# Side-chain changes in a minibinder against FliE

The binder covers a long, mostly helical surface of FliE, a protein of the bacterial flagellar hook-basal body complex. Hydrophobic side chains run along this surface, interspersed with charged ones. The binder has 71 residues and three helices, the third of which supplies most of the contacts.

Target sequence: MIRSIQSHIRGSGQDMGPKVAENRDGDFAKTLKRFIADVDTQLKRADSMMNEFAVGKRADLQNVMIETQKADLSLRLLLRIRNKLVEAYQEIMRMQV

Starting binder: MSKLKRVFDKFMEEVGEDGPFSFEKLEEKYEDIKKETKDPIERRKKMIKLKRPILKKLAKMMIELAEAAAE

The predicted pose of the binder on its target:
Amino acid sequence: MIRSIQSHIRGSGQDMGPKVAENRDGDFAKTLKRFIADVDTQLKRADSMMNEFAVGKRADLQNVMIETQKADLSLRLLLRIRNKLVEAYQEIMRMQV
Amino acid sequence: MSKLKRVFDKFMEEVGEDGPFSFEKLEEKYEDIKKETKDPIERRKKMIKLKRPILKKLAKMMIELAEAAAE
């Protein structure tokens, strides 16, 4: 199951997220946990920078927008991974027919 | 297989496209925020506050699904 999911994500021809393409069983869950922690950190950073801008502690709007965009891009990648997990599960269920 | 199916069913129920913890449903909440809040920076701040709990739930469910599949 998990090998099929990893293979399905890789076989889509998209090189997105962490480097899991050729690696071992069980490493996918570890890599996913690390990526999610990074995304949460990016959201916290963007929120903190927006707070500082809103109260006048920071004036560099360009950097605030850049950090917000980085967090958004990482979220979009996570959603693609979610969709690929769903696709992999559904494909495995279809093979049982 | 029954554990994996139960975990997957819960995954889809909660963080799937129509679930309460879906990023797809944030568009509806954004419209409410636009009516309520005029300042564009404050709008973005409110959106981040909505995104973080959804990320945490999605993260938990994705990991649970991956671990159930490896069993």

All structures and effects on binding described here are computed estimates, and none has been tested experimentally. Each variant is compared with the template, the best design up to that point.

## R52Q + A59P

Together, these changes are expected to hurt binding severely. In the template's third helix, Arg52 forms a salt bridge with target Asp40, and Ala59 rests against target Ile36. The variant has no reliable bound model. Proline disrupts helical hydrogen bonding and is a plausible cause, though its effect is not isolated.

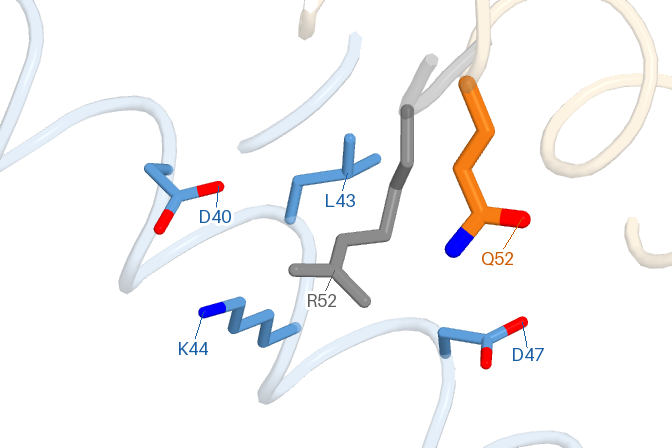
R52Q near target Asp40, Leu43, Lys44 and Asp47, with the old side chain gray, the new one orange and target residues blue. The close-ups each come from a single predicted structure, whose polar contacts are dashed; some don't hold up in repeat predictions, and the text doesn't count them.

## R44E

Predicted binding is improved by R44E, which enters the template. In the third helix, Arg44 lies against target Met50 and Met65, whereas glutamate meets Met50 and Thr68. No salt bridge appears, so the shorter side chain or reversed charge may simply suit this spot better.

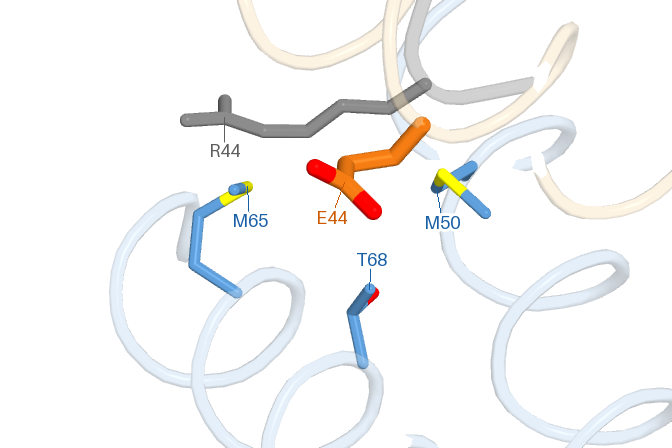
R44E with target Met50, Met65 and Thr68.

## K5E + E24K + L55H

This combination is computed to be strongly unfavorable. Binder position 5 only grazes target Tyr89 either way. In the second helix, E24K removes a salt bridge to target Arg82. In the third, His55 hydrogen bonds to the target backbone and reaches more residues than leucine, but places a polar ring among hydrophobic Ile36, Val39, Leu43 and Leu75. Either of these last two changes could be costly.

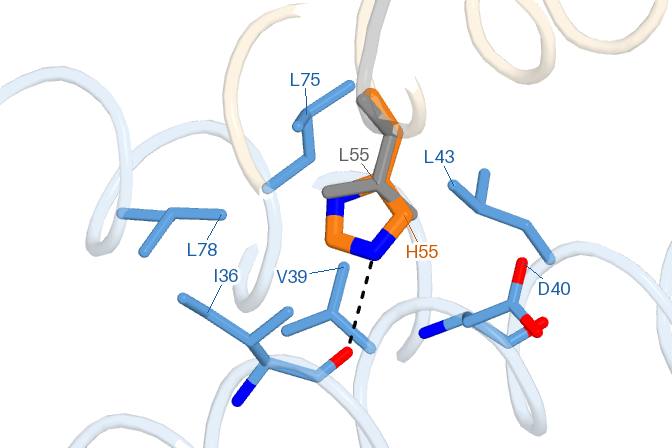
L55H among target Ile36, Val39, Asp40, Leu43, Leu75 and Leu78.

## F11A + E67M + A69S

Predicted binding is reduced. Binder Phe11 no longer covers target Arg82, and the salt bridge from binder Glu24 to that arginine also goes. Near the binder's C-terminus, Met67 cannot replace glutamate's salt bridge to target Lys33, and Ser69 loses alanine's contact with target Ile2. The cost may be shared among these losses.

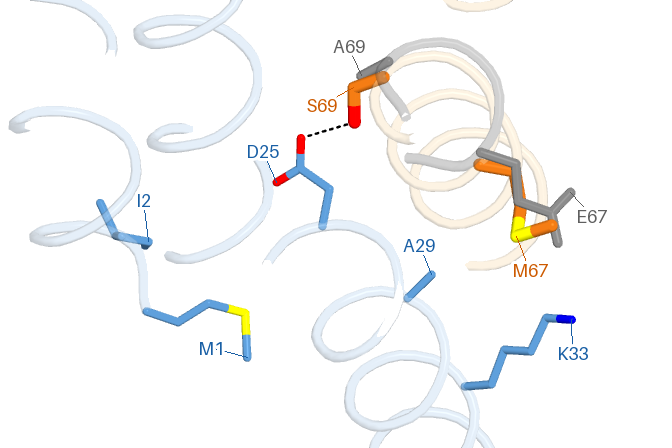
A69S and E67M near target Met1, Ile2, Asp25, Ala29 and Lys33.

## D9K

D9K leaves predicted binding essentially unchanged, and the template stays. Neither side chain at this first-helix position makes lasting contact with FliE, which probably explains why a charge reversal is tolerated.

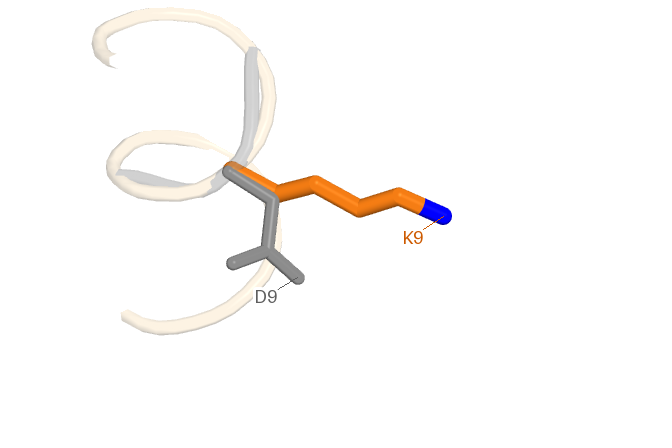
D9K, with no target residue close enough to be drawn.

## K5A + M62S + I63Y

These changes are expected to hurt greatly, and the bound arrangement becomes uncertain. Binder Lys5 is peripheral, but Met62 sits among target Leu32, Leu78, Ile81, Arg82 and Leu85, with Ile63 beside it against target Lys33 and Ile36. A small, polar serine would leave that largely hydrophobic pocket unfilled, and tyrosine may add crowding.

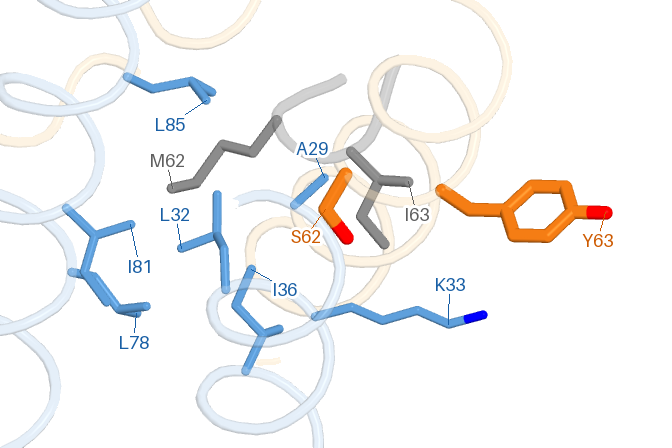
M62S and I63Y with target Ala29, Leu32, Lys33, Ile36, Leu78, Ile81 and Leu85.

## I48V + A66Y

The pair is computed to be about neutral and is not retained. Shortening binder Ile48 trades target Ala46, Asp47 and Met50 for Leu43. Binder Tyr66 keeps alanine's contact with target Phe28 and adds a hydrogen bond to the target's Asp25 backbone, while the salt bridge from binder Glu67 disappears. Gains and losses may cancel.

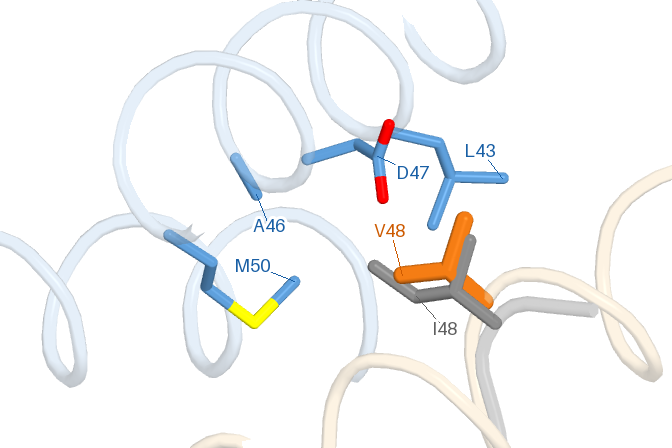
I48V beside target Leu43, Ala46, Asp47 and Met50.

## K45R + L55T + A66V

This set of third-helix changes is expected to help, and it becomes the template. Arg45 preserves lysine's contact with target Met50 and hydrogen bond to Asn51, and also reaches Ala54. Thr55 faces target Leu43 and Leu75 instead of Val39 and Asp40. Val66 extends from target Phe28 to Ala29 and Leu85, plausibly filling hydrophobic space that alanine leaves open.

Elsewhere, binder Lys49 gains a salt bridge to target Asp47 and a hydrogen bond to Asn51, while binder Arg52 loses its bridge to Asp40. No single change can be credited.

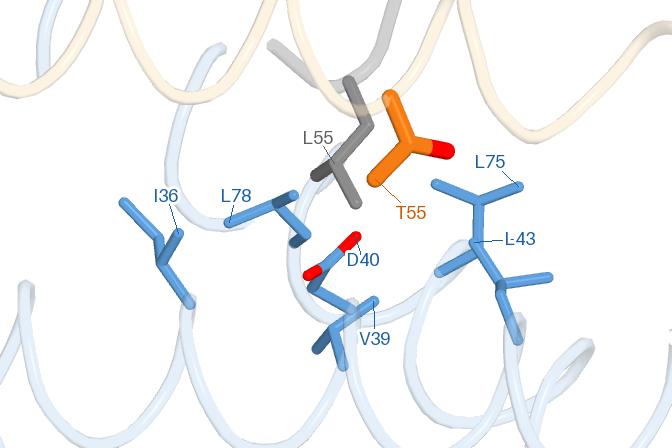
L55T among target Ile36, Val39, Asp40, Leu43, Leu75 and Leu78.

## G16Q + K56N + V66Y

Predicted binding is sharply reduced, and no dependable complex emerges. In the template, loop residue Gly16 brushes target Arg82, Lys56 lies near the like-charged target Lys44, and Val66 fits against target Phe28, Ala29 and Leu85. Tyr66 was tolerated in an earlier combination, so its bulk alone is an incomplete explanation. Losing the flexible glycine may also matter.

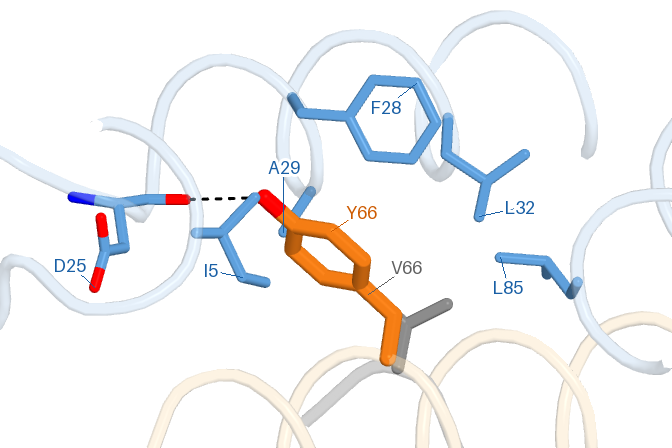
V66Y near target Ile5, Asp25, Phe28, Ala29, Leu32 and Leu85.

## I54F

With I54F, predicted binding is about the same, so isoleucine stays. The new ring reaches from the third helix to target Leu75 and Leu79, where isoleucine makes no steady contact. Binder Phe23 already covers both leucines, which may be why the addition brings no clear benefit.

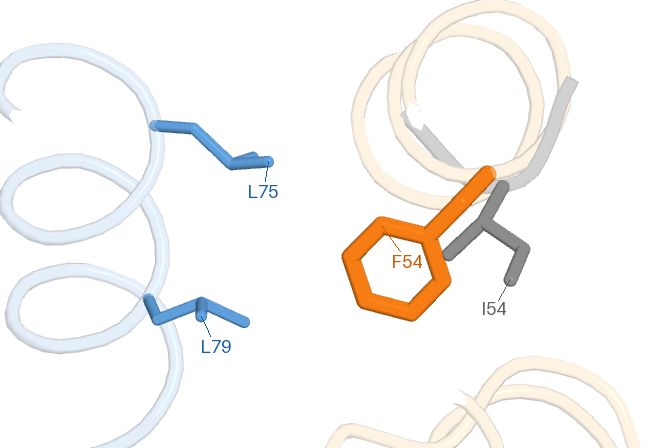
I54F beside target Leu75 and Leu79.

## I48F + M62L

These two changes are computed to be unfavorable. Binder Phe48 gains target Leu43 but loses Thr68, and neighboring Lys49 gives up its polar bonds to the target. Binder Leu62 retains target Ile81 and Arg82 but loses Leu32, Leu78 and Leu85. Branched leucine seems unable to span the pocket as flexible methionine does.

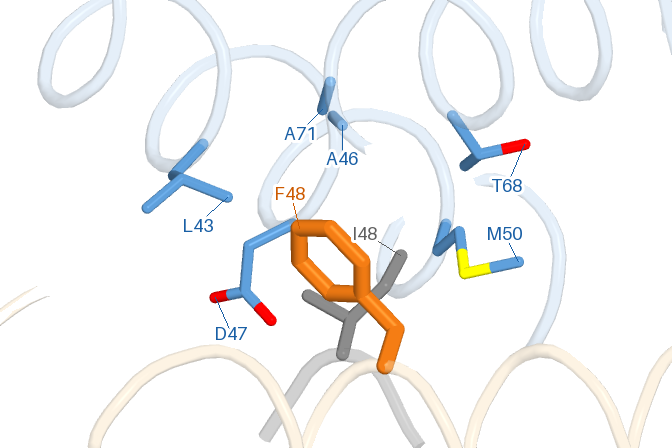
I48F with target Leu43, Ala46, Asp47, Met50, Thr68 and Ala71.

## F8L

F8L is expected to make little difference and is not kept. In the first helix, Phe8 touches target Val86 and Tyr89, while leucine touches Tyr89, Gln90 and Met93. This patch appears to accept either hydrophobic shape.

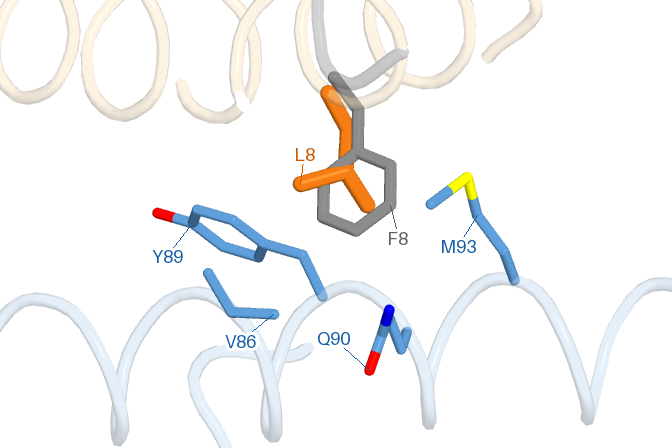
F8L with target Val86, Tyr89, Gln90 and Met93.

## F23L + E44R + R45K

The three changes together are expected to hurt. Binder Leu23 keeps target Leu79 but exchanges Leu75 for Arg76. The other two restore starting residues: Arg44 meets target Met65, and Lys45 keeps the hydrogen bond to target Asn51 without touching Met50 or Ala54. Binder Lys49 loses its polar bonds, although binder Glu27 gains a salt bridge to target Arg76. The result fits the earlier preference for glutamate at binder position 44.

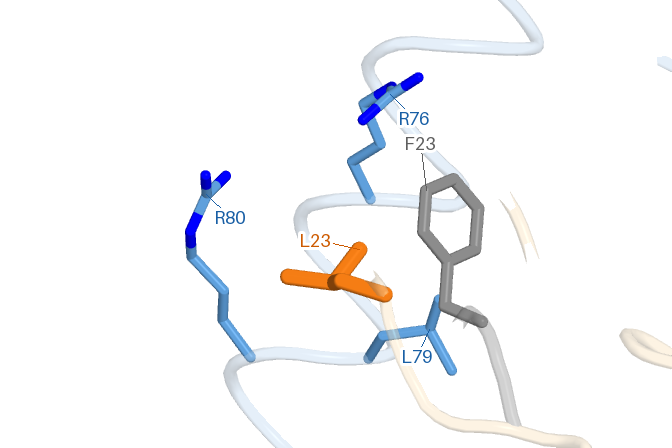
F23L near target Arg76, Leu79 and Arg80, with the old binder laid onto the new pose.

## E17D + K51Y

Here predicted binding is reduced. Asp17, in a binder loop, makes closer contact with target Arg82 than glutamate does. In the third helix, Tyr51 keeps target Leu75 and adds Leu43, but replaces lysine's salt bridge to target Asp72 with a hydrogen bond. A positive charge may serve better opposite this aspartate.

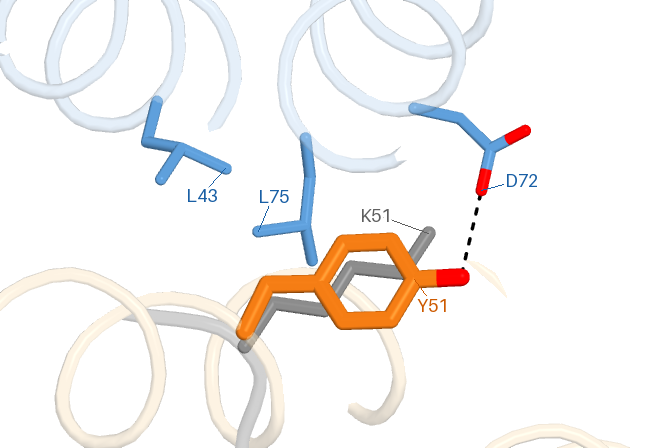
K51Y with target Leu43, Asp72 and Leu75.

## E44W

E44W is computed to be highly unfavorable. Binder Glu44 now only skims target Met50, Met65 and Thr68, whereas tryptophan presses against both methionines. Contacts shift farther away too, with binder Thr55 losing target Leu75. As with arginine, a large side chain here may disturb how the binder sits, though the contacts do not explain the size of the penalty.

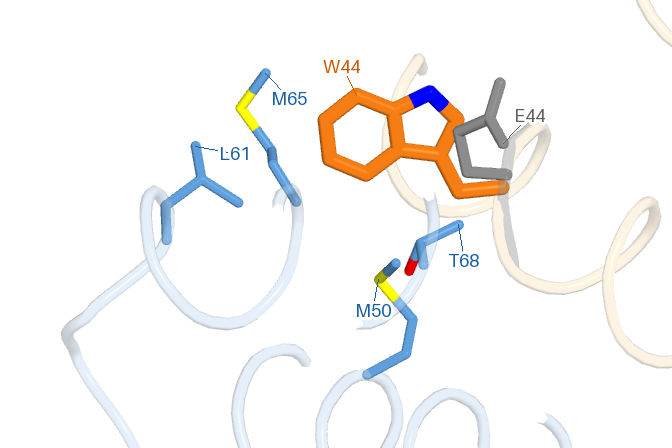
E44W with target Met50, Leu61, Met65 and Thr68.

## V15L + V66H + E67D

Predicted binding is greatly reduced by this combination. Binder Leu15 loses the backbone hydrogen bond that valine makes to target Arg82. Binder His66 bonds to the target's Asp25 backbone and keeps Phe28, but abandons Ala29 and Leu85. Binder Asp67 keeps glutamate's charge yet forms no salt bridge to target Lys33, perhaps because it is too short.

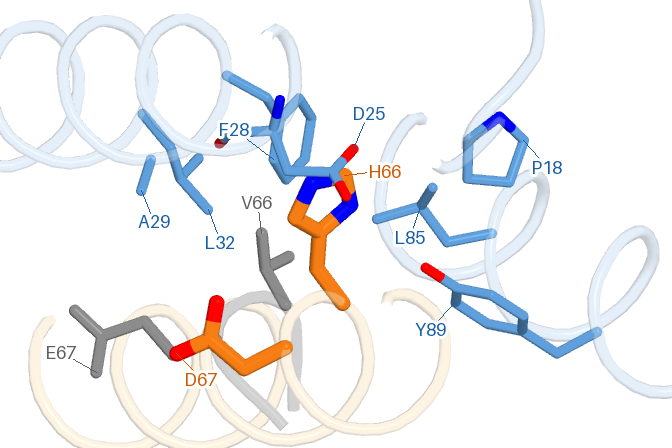
V66H and E67D near target Pro18, Asp25, Phe28, Ala29, Leu32, Leu85 and Tyr89.

## R52M + A59G

The pair is computed to be favorable and joins the template. Binder Arg52 forms a salt bridge with target Asp47 but also lies close to positively charged target Lys44. Methionine touches both without a charge, plausibly relieving repulsion, while binder Lys49 still pairs with Asp47. Binder Gly59 has less contact with target Ile36 than alanine, and its own contribution is unresolved.

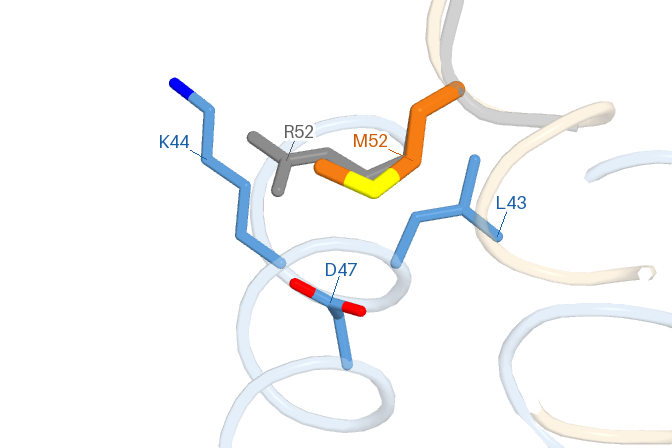
R52M with target Leu43, Lys44 and Asp47.

## L4M + F11Y + T55N

These changes are expected to hurt substantially. In the first helix, Met4 keeps target Tyr89 but loses the target's Met1, while Tyr11 adds target Val86 to its contact with Arg82. Binder Glu24 loses its salt bridge to that arginine. Binder Asn55 hydrogen bonds to the target's Ile36 backbone but, like histidine earlier, brings a strongly polar group into hydrophobic surroundings, a possible cost.

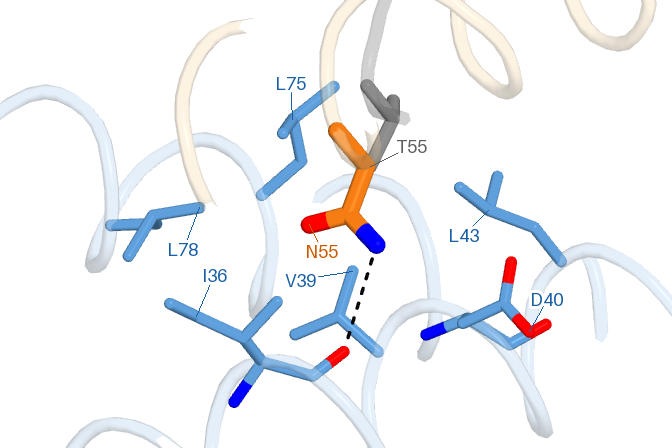
T55N among target Ile36, Val39, Asp40, Leu43, Leu75 and Leu78.

## The resulting design

The best design carries R44E + K45R + R52M + L55T + A59G + A66V, all in the third helix. Its predicted binding is greatly improved over the start, and its interface is modeled with confidence.

Final binder: MSKLKRVFDKFMEEVGEDGPFSFEKLEEKYEDIKKETKDPIERERKMIKLKMPITKKLGKMMIELVEAAAE

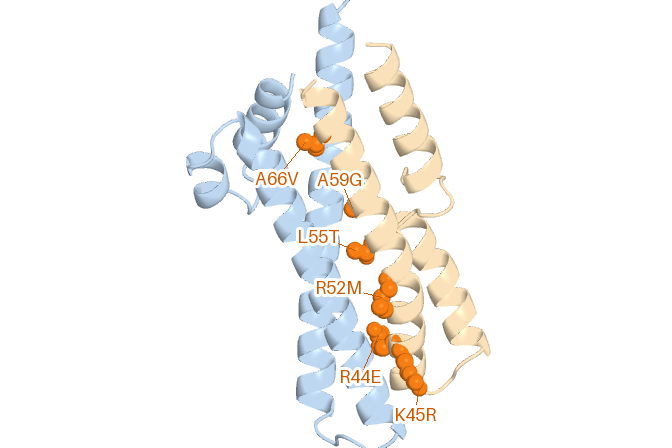
The final complex, with the target pale blue, the binder pale orange and side chains that differ from the start as orange spheres.

## What the predictions favor against FliE

The predictions favor a long helix with well-fitted hydrophobic side chains. Binder Met62 spans the pocket around target Leu32, Leu78, Ile81 and Leu85, Val66 sits against target Phe28, and Ile48 against target Met50. Compact Thr55 meets target Leu43 and Leu75, and uncharged Met52 lies beside target Lys44. From the other helices, Phe23 covers target Leu75 and Leu79, while position 8 accepts phenylalanine or leucine at target Tyr89.

The favored designs also pair binder Glu24 with target Arg82, Lys49 with target Asp47, Lys51 with target Asp72 and Glu67 with target Lys33. Binder Arg45 hydrogen bonds to target Asn51.

The clearest thing to avoid is arginine or tryptophan at binder position 44, where glutamate is preferred. Evidence from combined changes also argues against proline at 59, serine or leucine at 62, histidine or asparagine at 55, and breaking the salt bridges from 24 or 51. Extra contact alone does not reliably improve predicted binding.